Side-chain changes in a minibinder against EspC

The target was the excreted virulence factor EspC (type VII ESX diderm) from Thermomonosporaceae, or possibly one domain of it.

Target sequence: MGERIEFRPDGPHSDDYTTDLARAFAEAVRVLNHATMRAGLHYPSTVYDMTGNLATGTAGLGQLVSQIGAFLKREATAGNLADTSGTDPRLTVRDAALAIQDAECAAAALADALRDIQSAVSGLYVPDPDEPEKTSGETGKDGAW

Starting binder, 70 residues: SEEIKAKHRAEVEAFEAALQRLWDEFAPGMSPEQQEELRQRLQAMYEKFLEEAKARLARKLLVAELKEQQ

Backbone model:
């Protein structure tokens, strides 16, 4: 738990950096789950900001898995891959490409749902104690059918 | 609403195009038996996608209906 990761969009990059970054992504989500159970969540504006950032990151997962698919296709075509099962690597990569298409679709659907959450809460706020009282009148709660 | 339905149709068309690209990429060089297996798997993916997309459409239309009632 003592390691930190530096975000380097322009590099240097490596397989080890990629692996560490993916681990950090999983850790960030775990810590968010912890923080939102406790003192990290007091205002709906935090929900709005958090769901917006999560939607952006989730939408980016589609591009990530697409790039993973492109890598697998290139390496299989080049004859650089083998499968421990003995299966033709092109069939293995085909199976992965189908799963990747499902993952792209799921990422898009999740990002859209996260944006729907953000939109739904966009008008929520904690009132200031000094805020003027609203105009009197019945709310929709008593008139709902 | 018509906007929600139009987005749904665009989503379905995009998925159909993606499955066609998968066929075009992988079917060449496969045996007829392997091609038939791929066709069946793509069809199963399509059917699952349609069911999930219909569920999302229904949810969005319901939410839009409820907002209009307020």
């Amino acid at each position: 738990m003592g390691e930190r990761i530096e975000f380097r969009p322009d590099g240097p990059h490596s397989d080890d950096y990629t692996t560490d970054l993916a681990r950090a992504f999983a850790e960030a989500v775990r810590v968010l789950n912890h923080a939102t159970m406790r003192a990290g969540l007091h205002y709906p504006s935090t929900v709005y900001d958090m769901t917006g950032n999560l939607a952006t990151g989730t939408a980016g997962l589609g591009q990530l898995v697409s790039q993973i698919g492109a890598f697998l296709k290139r390496e299989a075509t080049a004859g650089n891959l083998a499968d421990t099962s003995g299966t033709d690597p092109r069939l293995t990569v085909r199976d992965a490409a189908l799963a990747i298409q499902d993952a792209e679709c799921a990422a898009a659907a999740l990002a859209d749902a996260l944006r729907d959450i953000q939109s739904a809460v966009s008008g929520l706020y904690v009132p200031d104690p000094d805020e003027p009282e609203k105009t009197s009148g019945e709310t929709g709660k008593d008139g709902a059918w | 609403s018509e906007e929600i339905k139009a987005k749904h149709r665009a989503e379905v068309e995009a998925f159909e195009a993606a499955l066609q690209r998968l066929w075009d990429e992988f079917a060449p060089g496969m045996s007829p038996e392997q091609q038939e297996e791929l066709r069946q798997r793509l069809q199963a993916m399509y059917e699952k996608f349609l069911e999930e997309a219909k569920a999302r459409l229904a949810r969005k239309l319901l939410v839009a209906e409820l907002k209009e009632q307020q």

No measurements enter this account; every structure and every effect on binding is a computed prediction.

1. The A18→L variant was predicted to bind far less strongly than the incumbent, the best design so far, which here was the starting binder. A18, in the binder's first helix, had only grazed target Q101, and with leucine the complex could not be modelled reliably. The larger side chain may have lacked room. Alanine was retained.

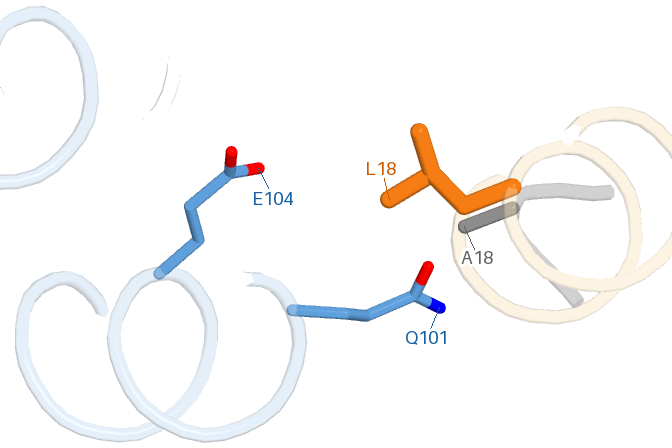
A18→L beside target Q101 and E104, with the old side chain in gray, the new one in orange and target residues in blue. These views use one predicted model apiece and draw its polar contacts as dashes; only those that persist from model to model count as bonds in the text.

2. In terms of predicted binding, E25→K/R41→M made the binder far inferior to the incumbent, and no dependable complex emerged. E25, in the first helix, had formed a salt bridge with target K73. R41, in the second, had paired with target D95 and rested against L98, though close to the target's positive R94. Lysine facing K73 plausibly turned attraction into repulsion, but the two changes were not separated. Both were discarded.

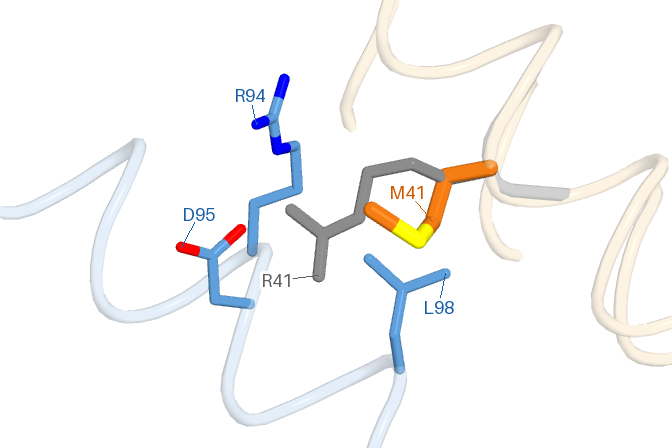
R41→M near target R94, D95 and L98, with the variant laid onto the earlier design's pose.

3. Swapping in F15→E/F26→L was expected to leave a much weaker binder, with no credible placement on the target. Both phenylalanines lay in the first helix, F15 against target Q101 and C105, and F26 across target K73, V93, R94 and A97. Leucine may have covered that broad patch poorly, or a charge at position 15 may have been unwelcome. Neither change was kept.

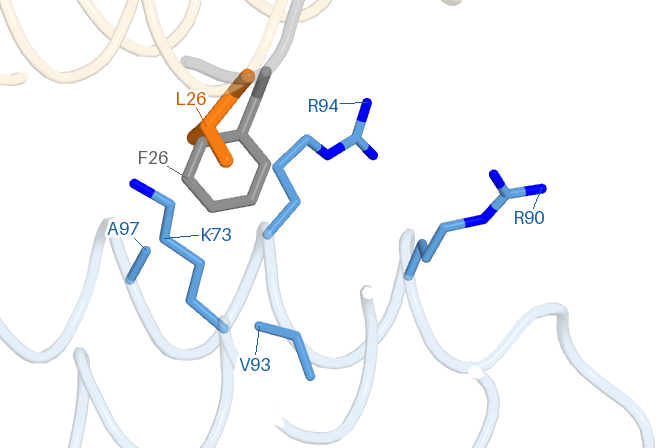
F26→L among target K73, R90, V93, R94 and A97.

4. The E25→D/F26→Y/R41→L variant was predicted to bind the target better. D25 preserved the salt bridge to target K73. Y26 no longer touched K73, but still covered target V93, R94 and A97 and added a backbone hydrogen bond with R90. L41 kept the contact with target L98, giving up the salt bridge to D95 but removing a positive charge from beside R94. A nonpolar residue seemed a reasonable partner for L98, although no single change could be credited. This variant became the incumbent.

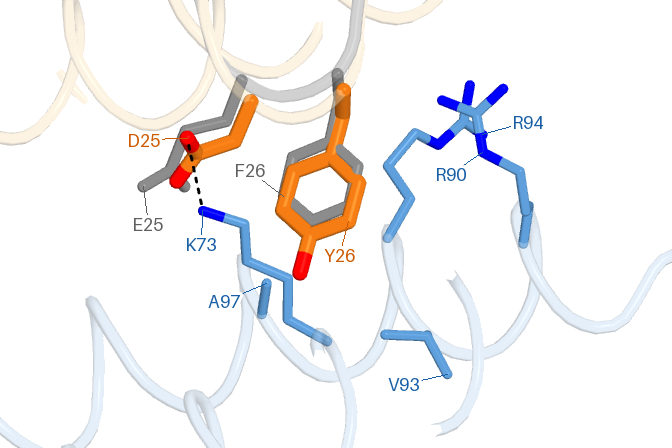
F26→Y and E25→D with target K73, R90, V93, R94 and A97.

5. After Q34→N/E51→P, both in the second helix, the modelled binder held the target about as tightly as the incumbent did. N34 touched target L91, as glutamine had, and gained a backbone hydrogen bond with R94, while binder F15 lost contact with target Q101. Position 51 stayed clear of the target. Proline usually strains a helix, so small gains and losses may have cancelled. The incumbent stood.

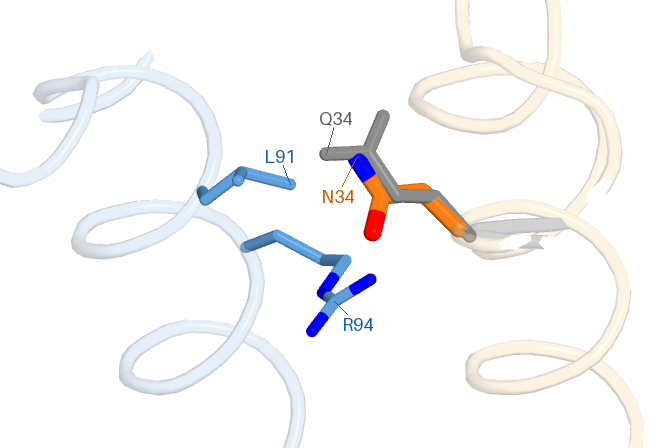
Q34→N beside target L91 and R94.

6. Under F15→R/L22→F/L42→F, the predicted interface became far weaker, and the binder's position was uncertain. F15 had lain against target Q101 and C105, L22 in the first helix against target A97 and Q101, and L42 in the second at the edge of target L98. Two new rings may have crowded this region, with arginine's charge another possible burden. All three changes were dropped.

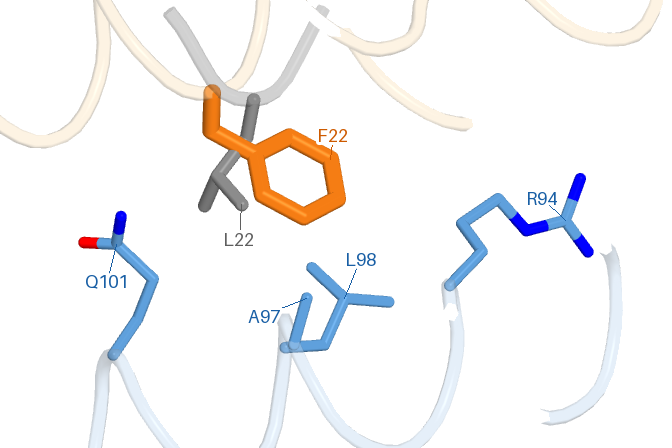
L22→F near target R94, A97, L98 and Q101.

7. The Y26→R/M30→S variant was computed to bind much less strongly than the incumbent and gave no trustworthy complex. Y26 had covered target V93, R94 and A97, while M30, in the loop between the binder's helices, had touched target L91 and R94. Arginine replaced a ring with a positive charge near the target's R90 and R94, a likely mismatch, though this pair alone could not assign the cause. The variant was set aside.

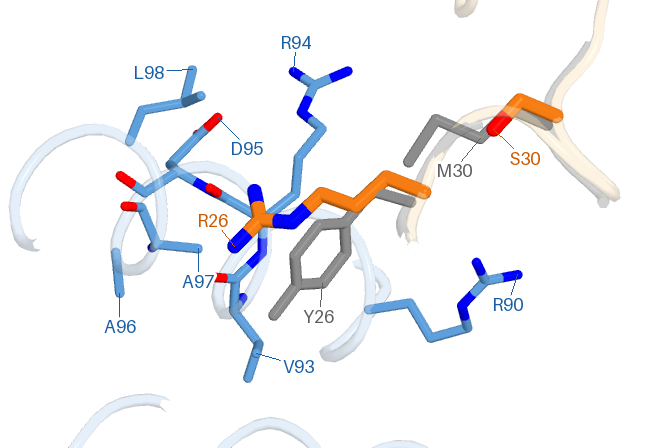
Y26→R and M30→S near target R90, V93, R94 and A97, with the variant laid onto the earlier design's pose.

8. For predicted binding, F15→N/Q43→E made the binder superior to the incumbent. N15 only brushed target Q101 and C105, where phenylalanine had made fuller contact, and position 43 in the second helix had no persistent contact before or after. The contacts did not explain the gain, but the ring at position 15 was evidently dispensable. Both changes were carried forward.

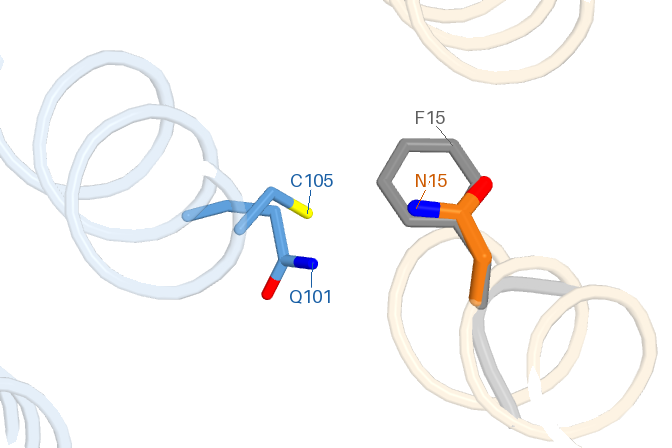
F15→N beside target Q101 and C105.

9. Introducing K60→N/L66→Q was expected to leave a weaker binder. K60, late in the second helix, had formed salt bridges with target D112 and D116, and neutral asparagine made neither. Binder E11 also came close to the like-charged D112. Position 66 lay off the interface throughout, so the lost charge pairing was the likelier cause. The incumbent was unchanged.

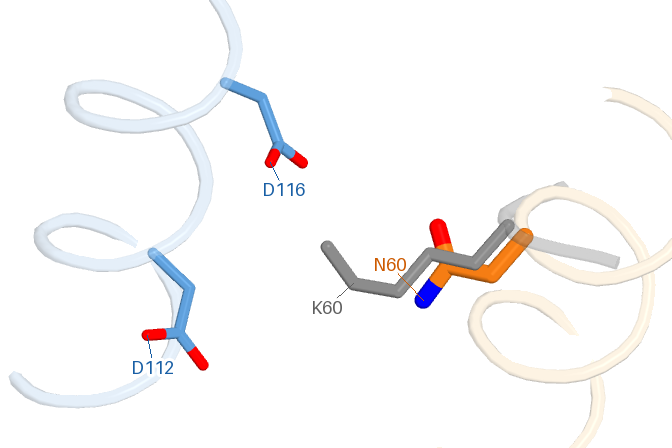
K60→N near target D112 and D116.

10. The Y26→E variant was predicted to bind far worse, and its docking could not be established. This single change removed the ring that lay over target V93, R94 and A97. An acid might have seemed a good partner for R94, but the patch apparently needed a broad, flat side chain, consistent with the earlier variants carrying leucine or arginine here. Tyrosine stayed.

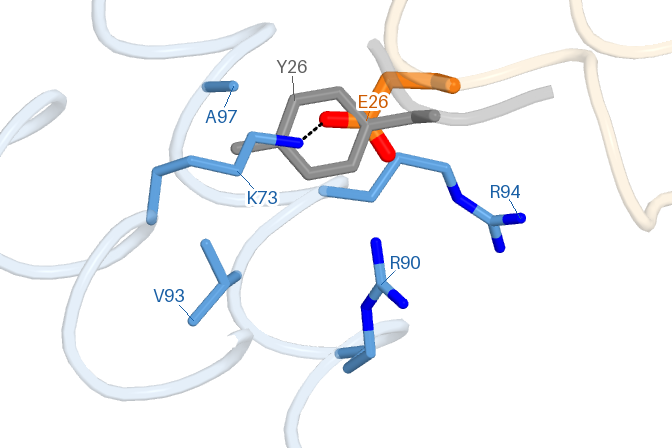
Y26→E among target K73, R90, V93, R94 and A97.

11. After M30→S, the binder was predicted to hold the target more tightly than the incumbent did. Serine gave up methionine's contacts with target L91 and R94, and binder Q34 also left L91. Those losses did not explain the improvement; a small polar residue may simply have suited the loop. The result pointed to Y26→R as the damaging change in variant 7. S30 joined the incumbent.

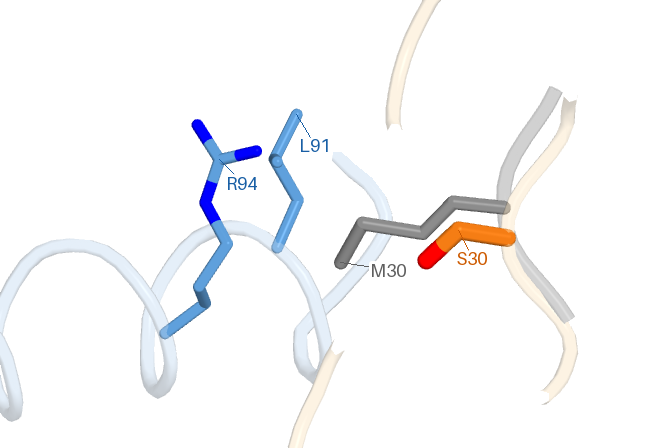
M30→S beside target L91 and R94.

12. With E16→K/L22→S/E43→Q, the computed interface became much weaker. S22 formed a hydrogen bond with target Q101, but lacked leucine's close fit against A97 and Q101, and binder F49 lost contact with target C105. Neither position 16, in the first helix, nor position 43 engaged the target. One hydrogen bond was probably poor compensation for the lost nonpolar surface, although the altered charges could also have mattered. Nothing was carried forward.

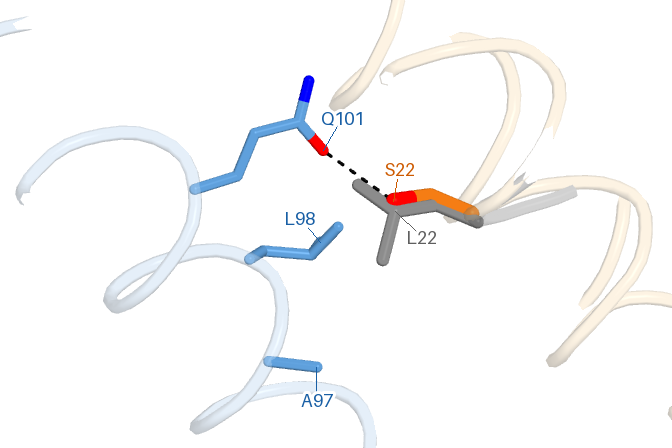
L22→S near target A97, L98 and Q101.

13. The L41→V/K60→E variant was modelled as binding less strongly than the incumbent. Valine still reached target L98, but E60 lost both salt bridges to target D112 and D116, and binder E11 again approached D112. The incumbent's backbone hydrogen bonds from D25 and loop residue P28 to target R90 also disappeared, as did the contact between binder F49 and target C105. As in variant 9, the acidic patch seemed to need a positive partner, though valine's share was unknown. Both changes were rejected.

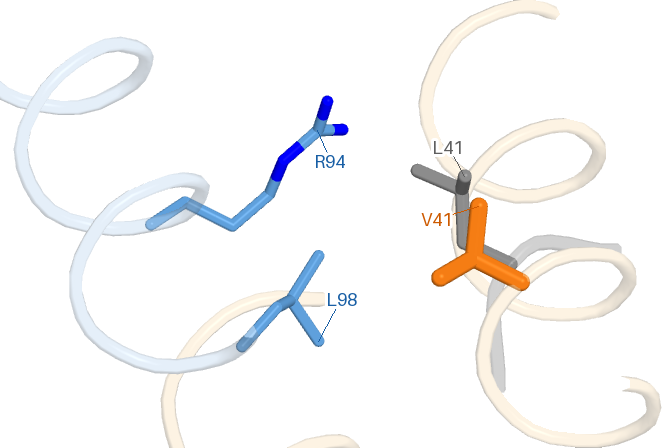
L41→V beside target R94 and L98.

14. In predicted binding, E37→D/L38→I/L41→M, all in the second helix, left the binder far inferior to the incumbent. D37, one carbon shorter than glutamate, lost the salt bridge to target R94. I38 still touched R94 but no longer target L98, while M41 maintained its contact with L98. Both hydrogen bonds to target R90 and the contact with C105 were also lost. Reach and shape apparently mattered even when chemical character was conserved. The incumbent remained.

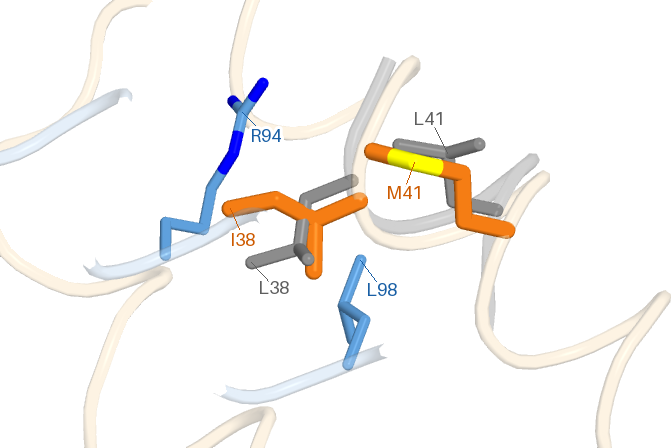
L41→M and L38→I near target R94 and L98.

15. Substituting L22→M/L38→W was expected to give a much weaker binder. M22 kept leucine's contacts with target A97 and Q101 and added L98, while W38 lay against target R94 and L98 as before. Only the hydrogen bond between binder P28 and target R90 was lost. The contacts hardly accounted for so large a decline, though tryptophan's bulk may have disturbed the fit. Both leucines were kept.

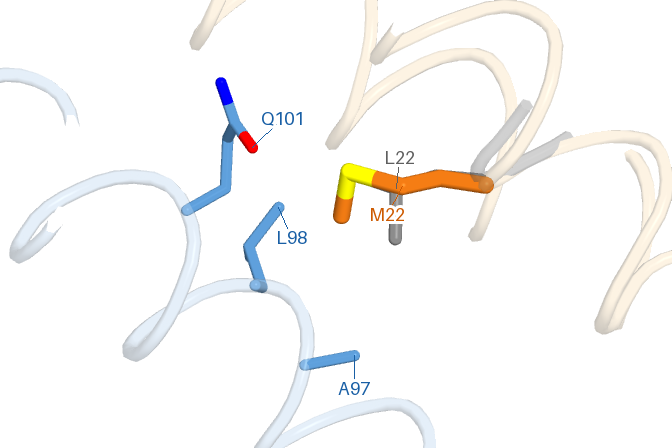
L22→M among target A97, L98 and Q101.

16. The L42→K variant was computed to bind the target worse. Leucine had made only glancing contact with target L98, and lysine made no lasting contact at all. Farther along the second helix, F49 lost its contact with target C105. L42 may therefore have helped to position the binder's helices, a role poorly suited to a charged side chain. The change was not adopted.

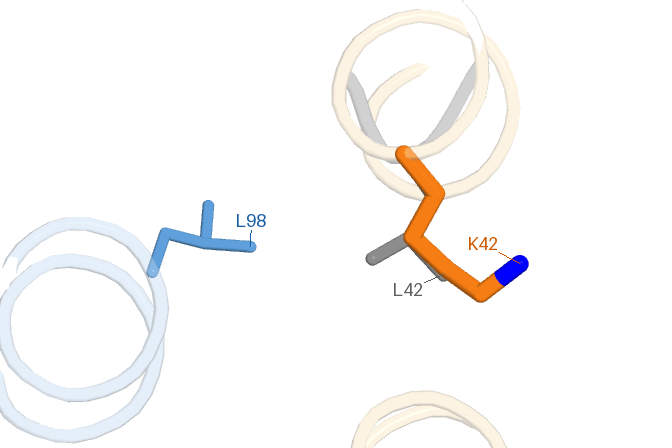
L42→K near target L98.

17. After D25→G/R59→F, the binder was computed to hold the target far more loosely than the incumbent did. G25 lost the salt bridge to target K73 and the hydrogen bond with R90, while F59, in the second helix, lost arginine's salt bridge to target D116. The binder shifted on the target, separating its P28 from target R90 and its L38 from target L98. Removing charge pairs at both ends of the interface probably loosened its alignment. Neither change was retained.

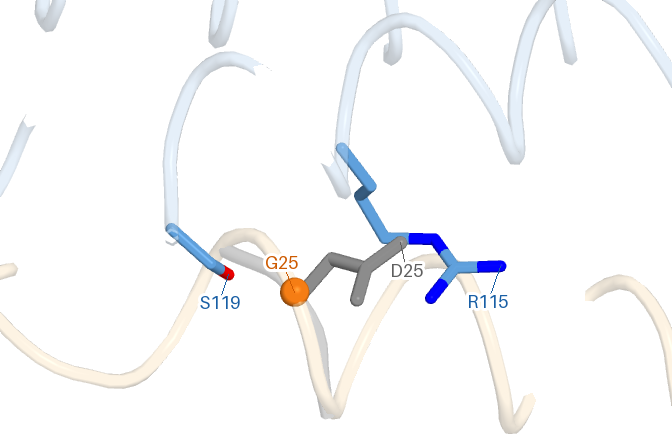
D25→G with target R115 and S119, the old binder laid onto the new pose.

The best design overall was variant 11, which carried F15→N/E25→D/F26→Y/M30→S/R41→L/Q43→E. It was predicted to bind far better than the starting binder, with a confidently modelled interface.

Final binder: SEEIKAKHRAEVEANEAALQRLWDDYAPGSSPEQQEELRQLLEAMYEKFLEEAKARLARKLLVAELKEQQ

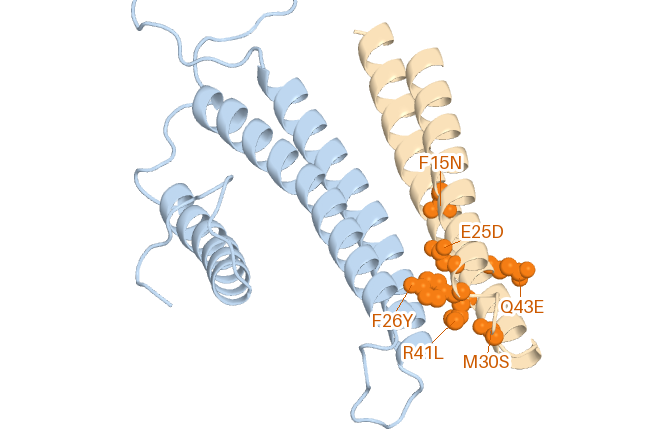
The whole final complex, with the target in pale blue, the binder in pale orange and side chains that differ from the start as orange spheres.

The predictions favored a largely nonpolar center held between complementary charges. Target V93, R94 and A97 were best covered by an aromatic ring at binder position 26. Leucines at binder positions 22, 38 and 41 fitted the stretch from target R94 to Q101, apparently supported by L42. Binder M45, F49 and R56, which were never varied, extended the contact across target L98, Q101, C105 and A109.

At one end, the models favored acids on the binder, with D25 facing target K73 and the longer E37 reaching target R94, alongside backbone hydrogen bonds from D25 and P28 to target R90. At the other, target D112 and D116 were met by the binder's positive K7, R59 and K60. Small, neutral polar residues sufficed at binder positions 15 and 30.

The predictions argued against enlarging binder A18, placing a charge at position 26 or putting lysine at 42, each tested alone. On the less direct evidence of combined changes, they also disfavored charges at 15, replacing the leucines at 22 and 38, shortening E37, and removing or reversing the charges at 25, 59 and 60.